Engineer: How does an antibody hold a surface crowded with lysines and arginines, with glutamates and a few hydrophobic side chains among them? The target is a NUMOD4 domain-containing protein from Bacillaceae, and the binder is an antibody Fv.

Target sequence: MMIEEQKRMIKGYEGLYEITESGRIYSLSRKRFKVRCNDEYGFHIVKLSKNGETTNHKVFDLWKKAFPNLSESSFKGAKEKIY

Starting design: VH: QVQLVQSGAEVKKPGASVKVSCKGSGYTFSINFMHWVRQAPGQRLEWIGEIIPQYSYTKYNQKFKGRVTLTVDISASTAYMELSSLRSEDTAVYYCARGSHNRGGAFDIWGQGTLVTVSS VL: DVVMTQSPLSLPVTPGEPASISCRSSQSVVDEEGYSALNWYLQKPGQSPQLLIYGASNRDSGVPDRFSGSGSGTDFTLKISRVEAEDVGVYYCMQLFSEELTFGQGTKVEIK

Folding the sequences together gives this model.
Amino acid sequence: MMIEEQKRMIKGYEGLYEITESGRIYSLSRKRFKVRCNDEYGFHIVKLSKNGETTNHKVFDLWKKAFPNLSESSFKGAKEKIY
Amino acid sequence: QVQLVQSGAEVKKPGASVKVSCKGSGYTFSINFMHWVRQAPGQRLEWIGEIIPQYSYTKYNQKFKGRVTLTVDISASTAYMELSSLRSEDTAVYYCARGSHNRGGAFDIWGQGTLVTVSS
Amino acid sequence: DVVMTQSPLSLPVTPGEPASISCRSSQSVVDEEGYSALNWYLQKPGQSPQLLIYGASNRDSGVPDRFSGSGSGTDFTLKISRVEAEDVGVYYCMQLFSEELTFGQGTKVEIK
């Protein structure tokens, strides 16, 4: 059995979304990780919903706020668009 | 060796309260949902509610209208369900079940069940 | 509330023959990303329920490949390709799309 990584609430989305130490986004309402093209790390930008409104967020920015003391090498997602 | 172990059977009178415990082991208790489900004799499974242990966030089946309270003790890896103002219709086997973090919230591990009998 | 309706409610089977159980929801349980929030459980006589299928079609670890799930939207099916004696019990579908999780009535599978 794999040891589950820690998750933290995304600020402003308490009770709605969490982000993991590696940069995956968990939807509490859907009870699963968000995926893009079958990839939990497939987001540079993720769309999060609150009160019927959606807002785009850079995943790396959400991650830095949630885990300010982790090395950036812990983040497995896209820090910026390719190129 | 993931398991959920529940407290033993209870016999209660109408109007009383019951508190059933569910101890989890072999997994990260704090980040997985804990659900409570009951089954009256000969009846379907009925969802009571859920708790996210890390935050103590709860959602309840409206049928229970403030009679149920879900709590956790993370240091003991134990979830509790308290049901108050018991009626004979509350006689059932009560289960705890883990909502799997990695399988869309599916209830992949269940406790053994706790029979609660409400009789005068 | 999302109402889950199973058919048949009783399913006597001969060992070695196939079985099919239907589950219909009163509204779609498929989310905007196409995930079917529909699970199947088996409750063997005298036991707690056990997970068989999650996400409509994914077998849980250790579940024999004679079990398969299919469907989308509001119509879902559990199939057992060849029923064995240990498959007897009550089968439940459950949706976890809505805020209040709901189960079907159950389908009792028994050897005739």

Analyst: It has to pair the charges while covering nonpolar surface. At the start, light-chain carboxylates meet target Arg30, Arg32 and Lys34, while heavy-chain aromatics lie against target Met9 and Leu28. Numbering is sequential along each chain. All structures and binding outcomes here are computed, not measured.

Engineer: The first trial changes heavy-chain tyrosine 27 to valine and tyrosine 55 to valine. Tyr27 has no lasting target contact, while Tyr55 rests on target Met9 and Glu18, hydrogen-bonding to Glu18 and the Met9 backbone. Does the variant gain or lose affinity?

Analyst: It loses a great deal of predicted affinity, so the start remains the working design. The variant cannot be placed reliably on the target. Losing the ring at 55 is the likelier cause, though the two mutations are not separated.

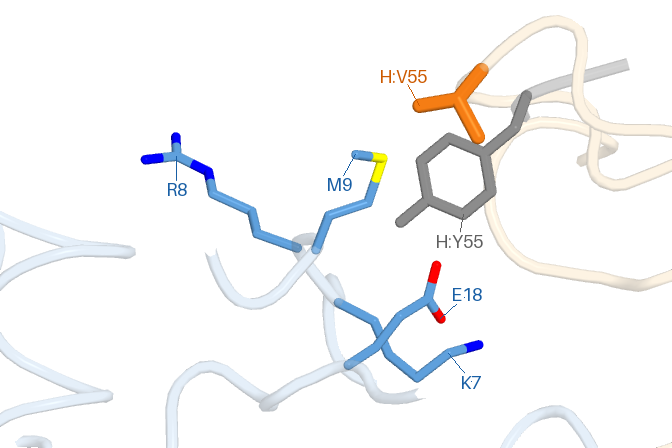
Heavy-chain tyrosine 55 to valine, with the old side chain gray, the new one orange, and target residues including Met9 and Glu18 blue. The close-ups each come from a single predicted structure, whose polar contacts are dashed; the description keeps to bonds found in a majority of the models.

Engineer: Heavy-chain Asn32 hydrogen-bonds to target Glu4. What's the verdict on asparagine 32 to tyrosine?

Analyst: Favourable: predicted binding improves, and the mutation joins the working design. Tyr32 keeps the bond and also lies against Glu4, so the ring probably adds useful surface. Elsewhere, heavy-chain Asn102 gains a hydrogen bond to target Arg24, while heavy-chain Gln54 loses one to the target Lys7 backbone.

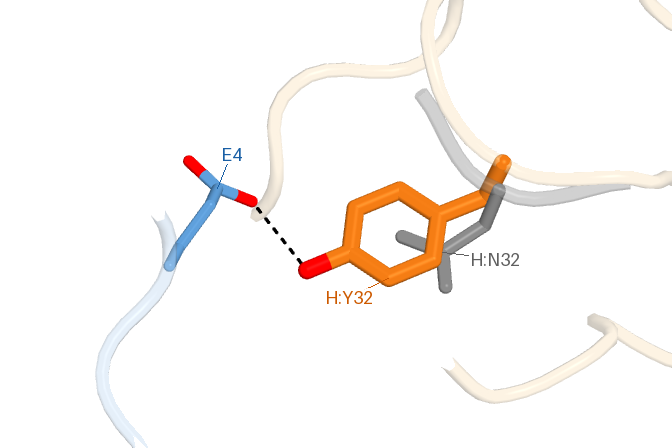
Heavy-chain asparagine 32 to tyrosine, beside target Glu4.

Engineer: Heavy-chain Arg103 makes no consistent contact. Where does arginine 103 to leucine stand relative to the working design?

Analyst: Level with it in predicted binding, so Arg103 stays. Leucine does not engage the target either, which may be why removing the charge matters little.

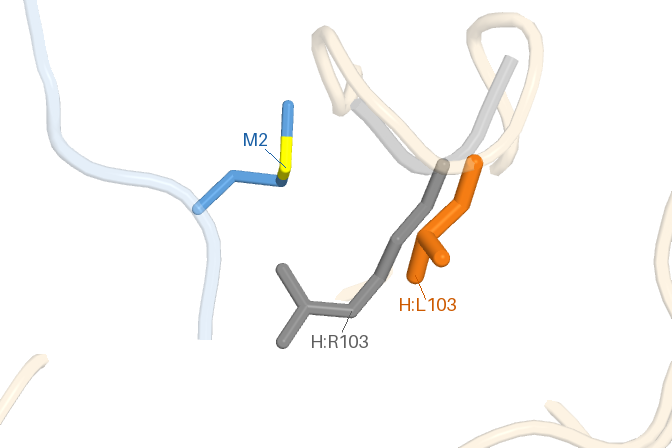
Heavy-chain arginine 103 to leucine, shown with target Met2.

Engineer: Light-chain Glu33 lies against target Arg32 and Lys34, forms salt bridges with both, and hydrogen-bonds to the target Val35 backbone. How would you describe the impact of glutamate 33 to tyrosine?

Analyst: Negative, by the prediction, and it is not kept. Tyrosine turns instead to target Phe43 and the Lys47 backbone, and heavy-chain Asn102 loses its bond to target Arg24. Accommodating the bulky ring may disturb the wider interface, so lost charge need not be the cause.

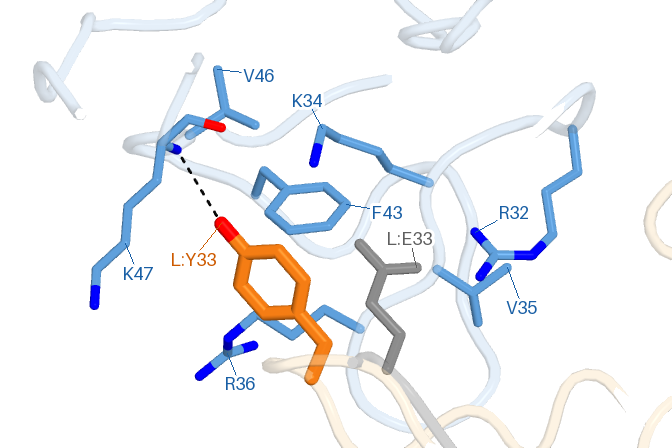
Light-chain glutamate 33 to tyrosine, with target Arg32, Lys34, Val35, Phe43 and Lys47.

Engineer: This trial pairs heavy-chain tyrosine 57 to glutamine with light-chain leucine 96 to methionine. Tyr57 touches target Met9 and Gly15, and Leu96 touches target Lys31. Is the pair harmful or helpful?

Analyst: Helpful to predicted binding, and both are carried forward. Gln57 hydrogen-bonds to the Gly15 backbone, while Met96 stays against Lys31. Heavy-chain Glu50 now also presses against Lys31, and heavy-chain Tyr55 against target Gly15 and Leu28. An amide plausibly suits exposed loop backbone, but neither mutation can take the credit alone.

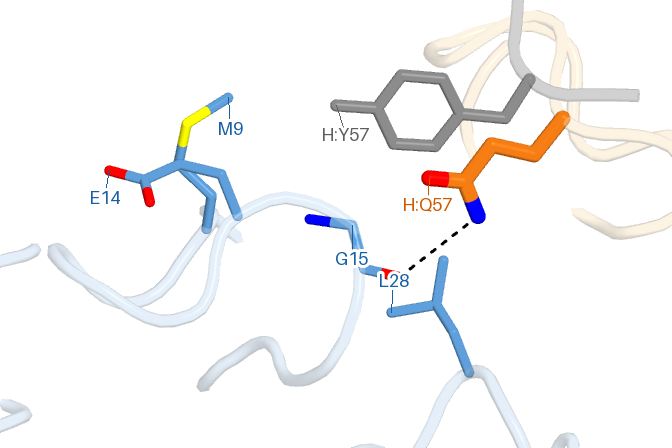
Heavy-chain tyrosine 57 to glutamine, near target Met9 and Gly15.

Engineer: Heavy-chain His101 sits against target Lys7, Tyr26 and Phe33. Tell me whether histidine 101 to methionine gains or loses affinity.

Analyst: Neither; predicted affinity is about the same, and histidine stays. Methionine touches only Phe33 of that group, suggesting that the full set of contacts is dispensable.

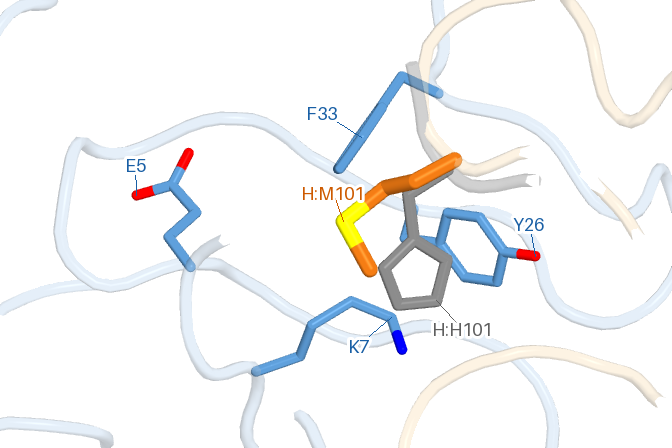
Heavy-chain histidine 101 to methionine, with target Lys7, Tyr26 and Phe33.

Engineer: Starting from those same contacts, what's the verdict on heavy-chain histidine 101 to leucine?

Analyst: Neutral. Modelled binding holds steady, and the working design is unchanged. Leucine keeps only target Tyr26, so leaning on either aromatic neighbour appears sufficient.

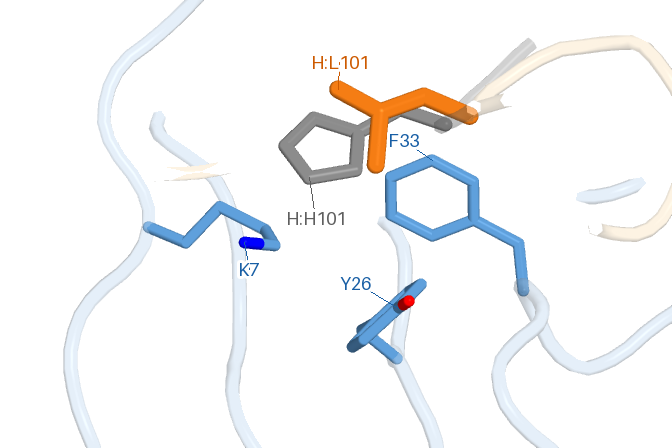
Heavy-chain histidine 101 to leucine, with target Lys7, Tyr26 and Phe33.

Engineer: Heavy-chain Asn102 touches target Met2 and hydrogen-bonds to target Arg24. Where does asparagine 102 to isoleucine stand?

Analyst: Far behind the working design in predicted binding, so it is dropped. Isoleucine still touches Met2, but its side chain has no oxygen to accept a hydrogen bond from Arg24. That loss probably matters most, and a regained salt bridge between light-chain Glu33 and target Arg32 does not compensate.

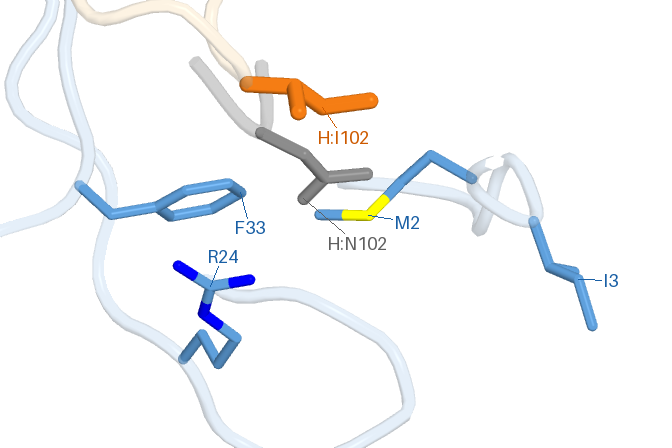
Heavy-chain asparagine 102 to isoleucine, near target Met2 and Arg24.

Engineer: Now take heavy-chain tyrosine 27 to lysine with heavy-chain glycine 104 to glutamine. Tyr27 grazes target Glu4, and Gly104 just brushes target Lys31 and Arg32. What is the impact?

Analyst: Negative for expected binding, and neither is kept. Lys27 finds no stable partner, while Gln104 lies along Arg32 and hydrogen-bonds to target Glu40. The heavy-chain Thr28 backbone loses its bond to Glu4. With gains and losses mixed, the contacts do not clearly explain the decline or single out either mutation.

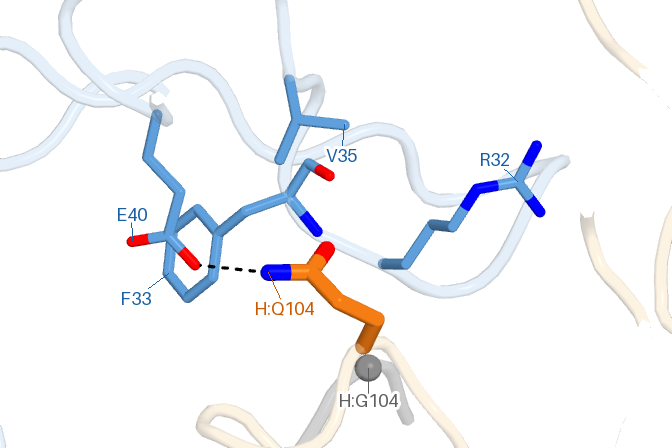
Heavy-chain glycine 104 to glutamine, with target Arg32 and Glu40.

Engineer: Light-chain Asp31 forms a salt bridge with target Arg32. Is aspartate 31 to serine harmful or helpful?

Analyst: Harmful to the modelled complex, so Asp31 stays. Serine scarcely reaches Arg32. Being shorter and uncharged, it cannot replace the ion pair, which is the likely cost.

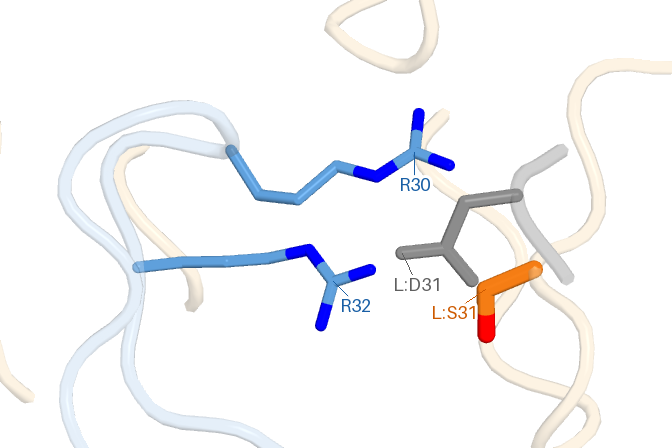
Light-chain aspartate 31 to serine, beside target Arg30 and Arg32.

Engineer: Heavy-chain Ile52 rests on target Leu28. Does isoleucine 52 to tyrosine gain or lose affinity?

Analyst: It gains predicted affinity and enters the working design. Tyr52 keeps the Leu28 contact, lies against target Glu18, and hydrogen-bonds to target Lys7 and Glu18. Tyrosine seems to suit this mixed patch, its ring covering the leucine while its hydroxyl, both donor and acceptor, reaches the polar groups.

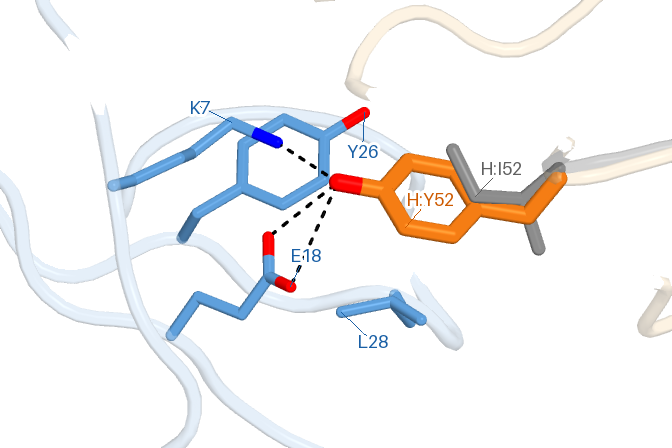
Heavy-chain isoleucine 52 to tyrosine, with target Lys7, Glu18 and Leu28.

Engineer: Heavy-chain Ile31 touches target Lys7 and hydrogen-bonds to it through its own backbone. What's the verdict on isoleucine 31 to leucine?

Analyst: Neutral for computed binding, so Ile31 remains. Leucine keeps the backbone bond and shifts its packing to target Glu4, apparently an even trade.

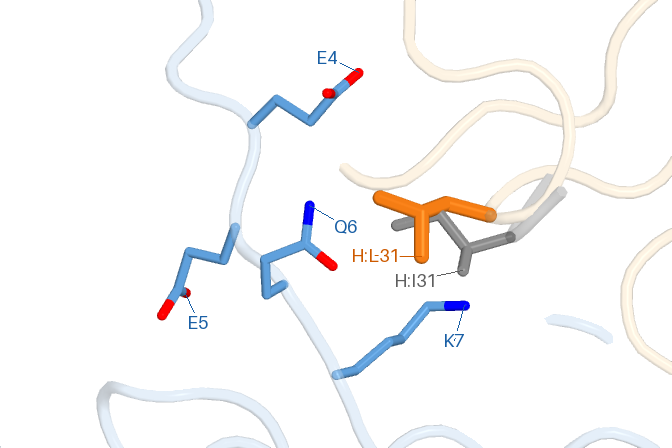
Heavy-chain isoleucine 31 to leucine, near target Glu4 and Lys7.

Engineer: With heavy-chain Tyr52 in place, heavy-chain His101 touches target Lys7 and Phe33. Where does histidine 101 to methionine stand in this setting?

Analyst: Level with the working design again in the prediction, and it is not adopted. Methionine preserves both contacts, which suggests that this position supplies packing without needing histidine's ring.

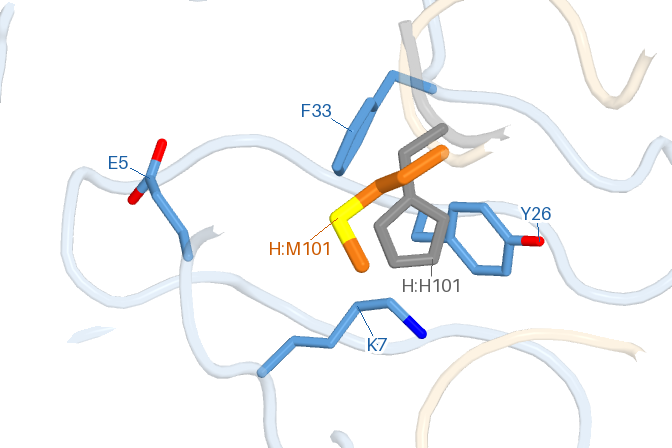
Heavy-chain histidine 101 to methionine, beside target Lys7 and Phe33.

Engineer: Light-chain Glu33 now holds target Lys34 by packing and a salt bridge, and still bonds to the target Val35 backbone. How would you describe the impact of glutamate 33 to asparagine?

Analyst: Negligible for predicted binding, so Glu33 stays. Asparagine moves to target Phe43, while neighbouring light-chain Glu32 picks up a salt bridge with Lys34. The tyrosine variant makes those same shifts yet fares worse, so size may matter more than charge here, although the two trials start from different designs.

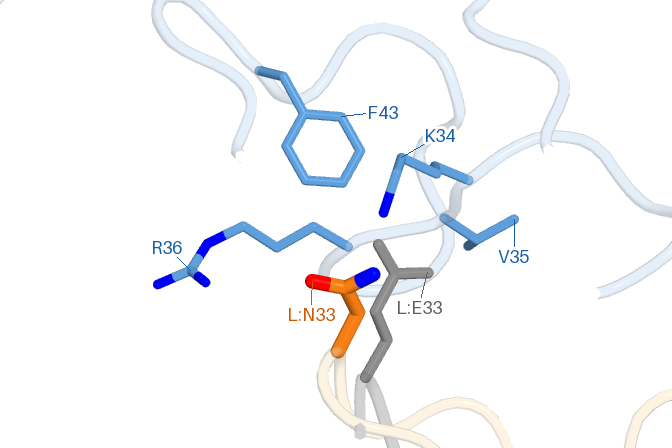
Light-chain glutamate 33 to asparagine, with target Lys34, Val35 and Phe43.

Engineer: Heavy-chain Tyr55 covers target Gly15, Glu18 and Leu28 and hydrogen-bonds to Glu18. Is tyrosine 55 to phenylalanine harmful or helpful?

Analyst: Neither; it is predicted to be roughly neutral, and tyrosine is retained. Phenylalanine gives up Glu18 but lies against target Met9, Gly15 and Leu28. Together with the earlier valine pair, this suggests that the ring matters more than the hydroxyl.

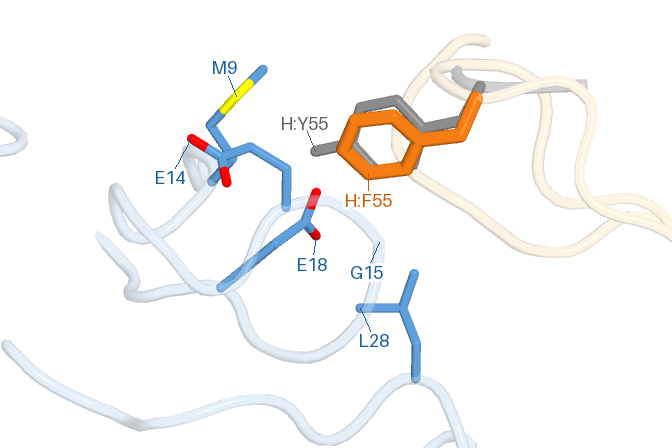
Heavy-chain tyrosine 55 to phenylalanine, with target Met9, Gly15, Glu18 and Leu28.

Engineer: Heavy-chain Tyr27 only skims target Glu4, and heavy-chain Gly105 makes glancing contact with target Lys31 and Arg32. What's the verdict on tyrosine 27 to tryptophan plus glycine 105 to lysine?

Analyst: Unfavourable, with much weaker predicted binding, so neither is kept. Trp27 still hardly reaches Glu4, and Lys105 has no settled contact. Heavy-chain Tyr32 and Asn102 lose their hydrogen bonds to target Glu4 and Arg24, respectively. A long positive side chain may fit poorly beside this basic patch, but the tryptophan could also contribute.

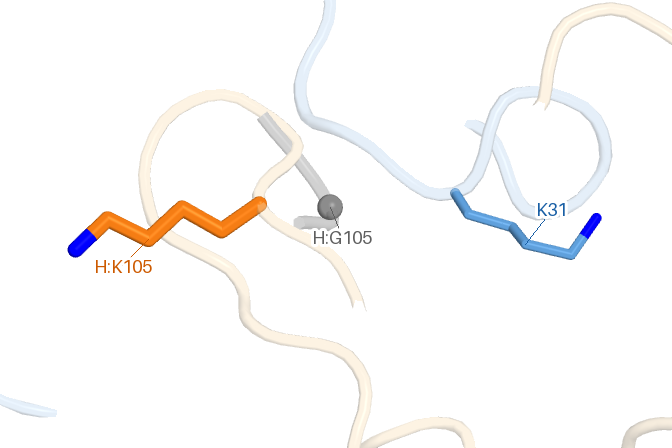
Heavy-chain glycine 105 to lysine, shown with target Lys31.

Engineer: Which design is best overall?

Analyst: The one combining heavy-chain asparagine 32 to tyrosine, isoleucine 52 to tyrosine and tyrosine 57 to glutamine with light-chain leucine 96 to methionine. Its predicted binding is far better than that of the start.

Final design: VH: QVQLVQSGAEVKKPGASVKVSCKGSGYTFSIYFMHWVRQAPGQRLEWIGEIYPQYSQTKYNQKFKGRVTLTVDISASTAYMELSSLRSEDTAVYYCARGSHNRGGAFDIWGQGTLVTVSS VL: DVVMTQSPLSLPVTPGEPASISCRSSQSVVDEEGYSALNWYLQKPGQSPQLLIYGASNRDSGVPDRFSGSGSGTDFTLKISRVEAEDVGVYYCMQMFSEELTFGQGTKVEIK

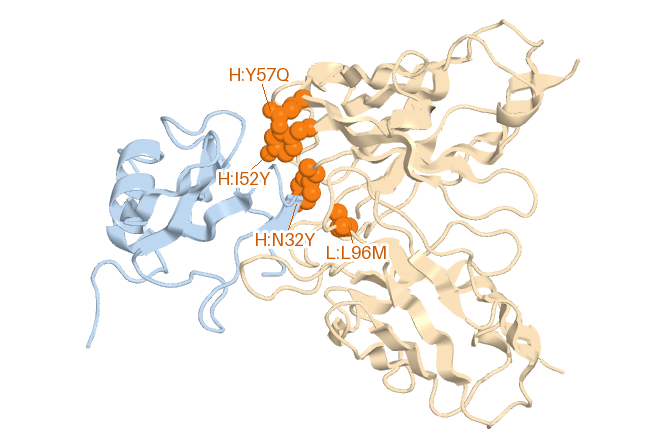
The whole final complex, with the target pale blue, the binder pale orange, and side chains that differ from the start as orange spheres.

Engineer: What does this target want from a binder?

Analyst: The predictions favour heavy-chain aromatics where charged and nonpolar surface meet: Tyr32 on target Glu4, Tyr52 across target Lys7, Glu18 and Leu28, and tyrosine or phenylalanine at 55. They also favour polar partners for the target's arginines, particularly heavy-chain Asn102 for Arg24 and light-chain Asp31 for Arg32. Heavy-chain Gln57 and light-chain Met96 are supported as a pair. Heavy-chain Glu50 and light-chain Glu32 form salt bridges with target Lys31 and Arg30, respectively, though no trial varies them.

Heavy-chain positions 31, 101 and 103 tolerate the hydrophobic replacements tried, and light-chain 33 accepts asparagine. The predictions argue against tyrosine at light-chain 33, removing the charge at light-chain 31, or trading the amide at heavy-chain 102 for isoleucine. Less certainly, since the evidence comes from paired mutations, they favour keeping heavy-chain Tyr27, avoiding valine at heavy-chain 55, and leaving the heavy-chain glycines at 104 and 105 small.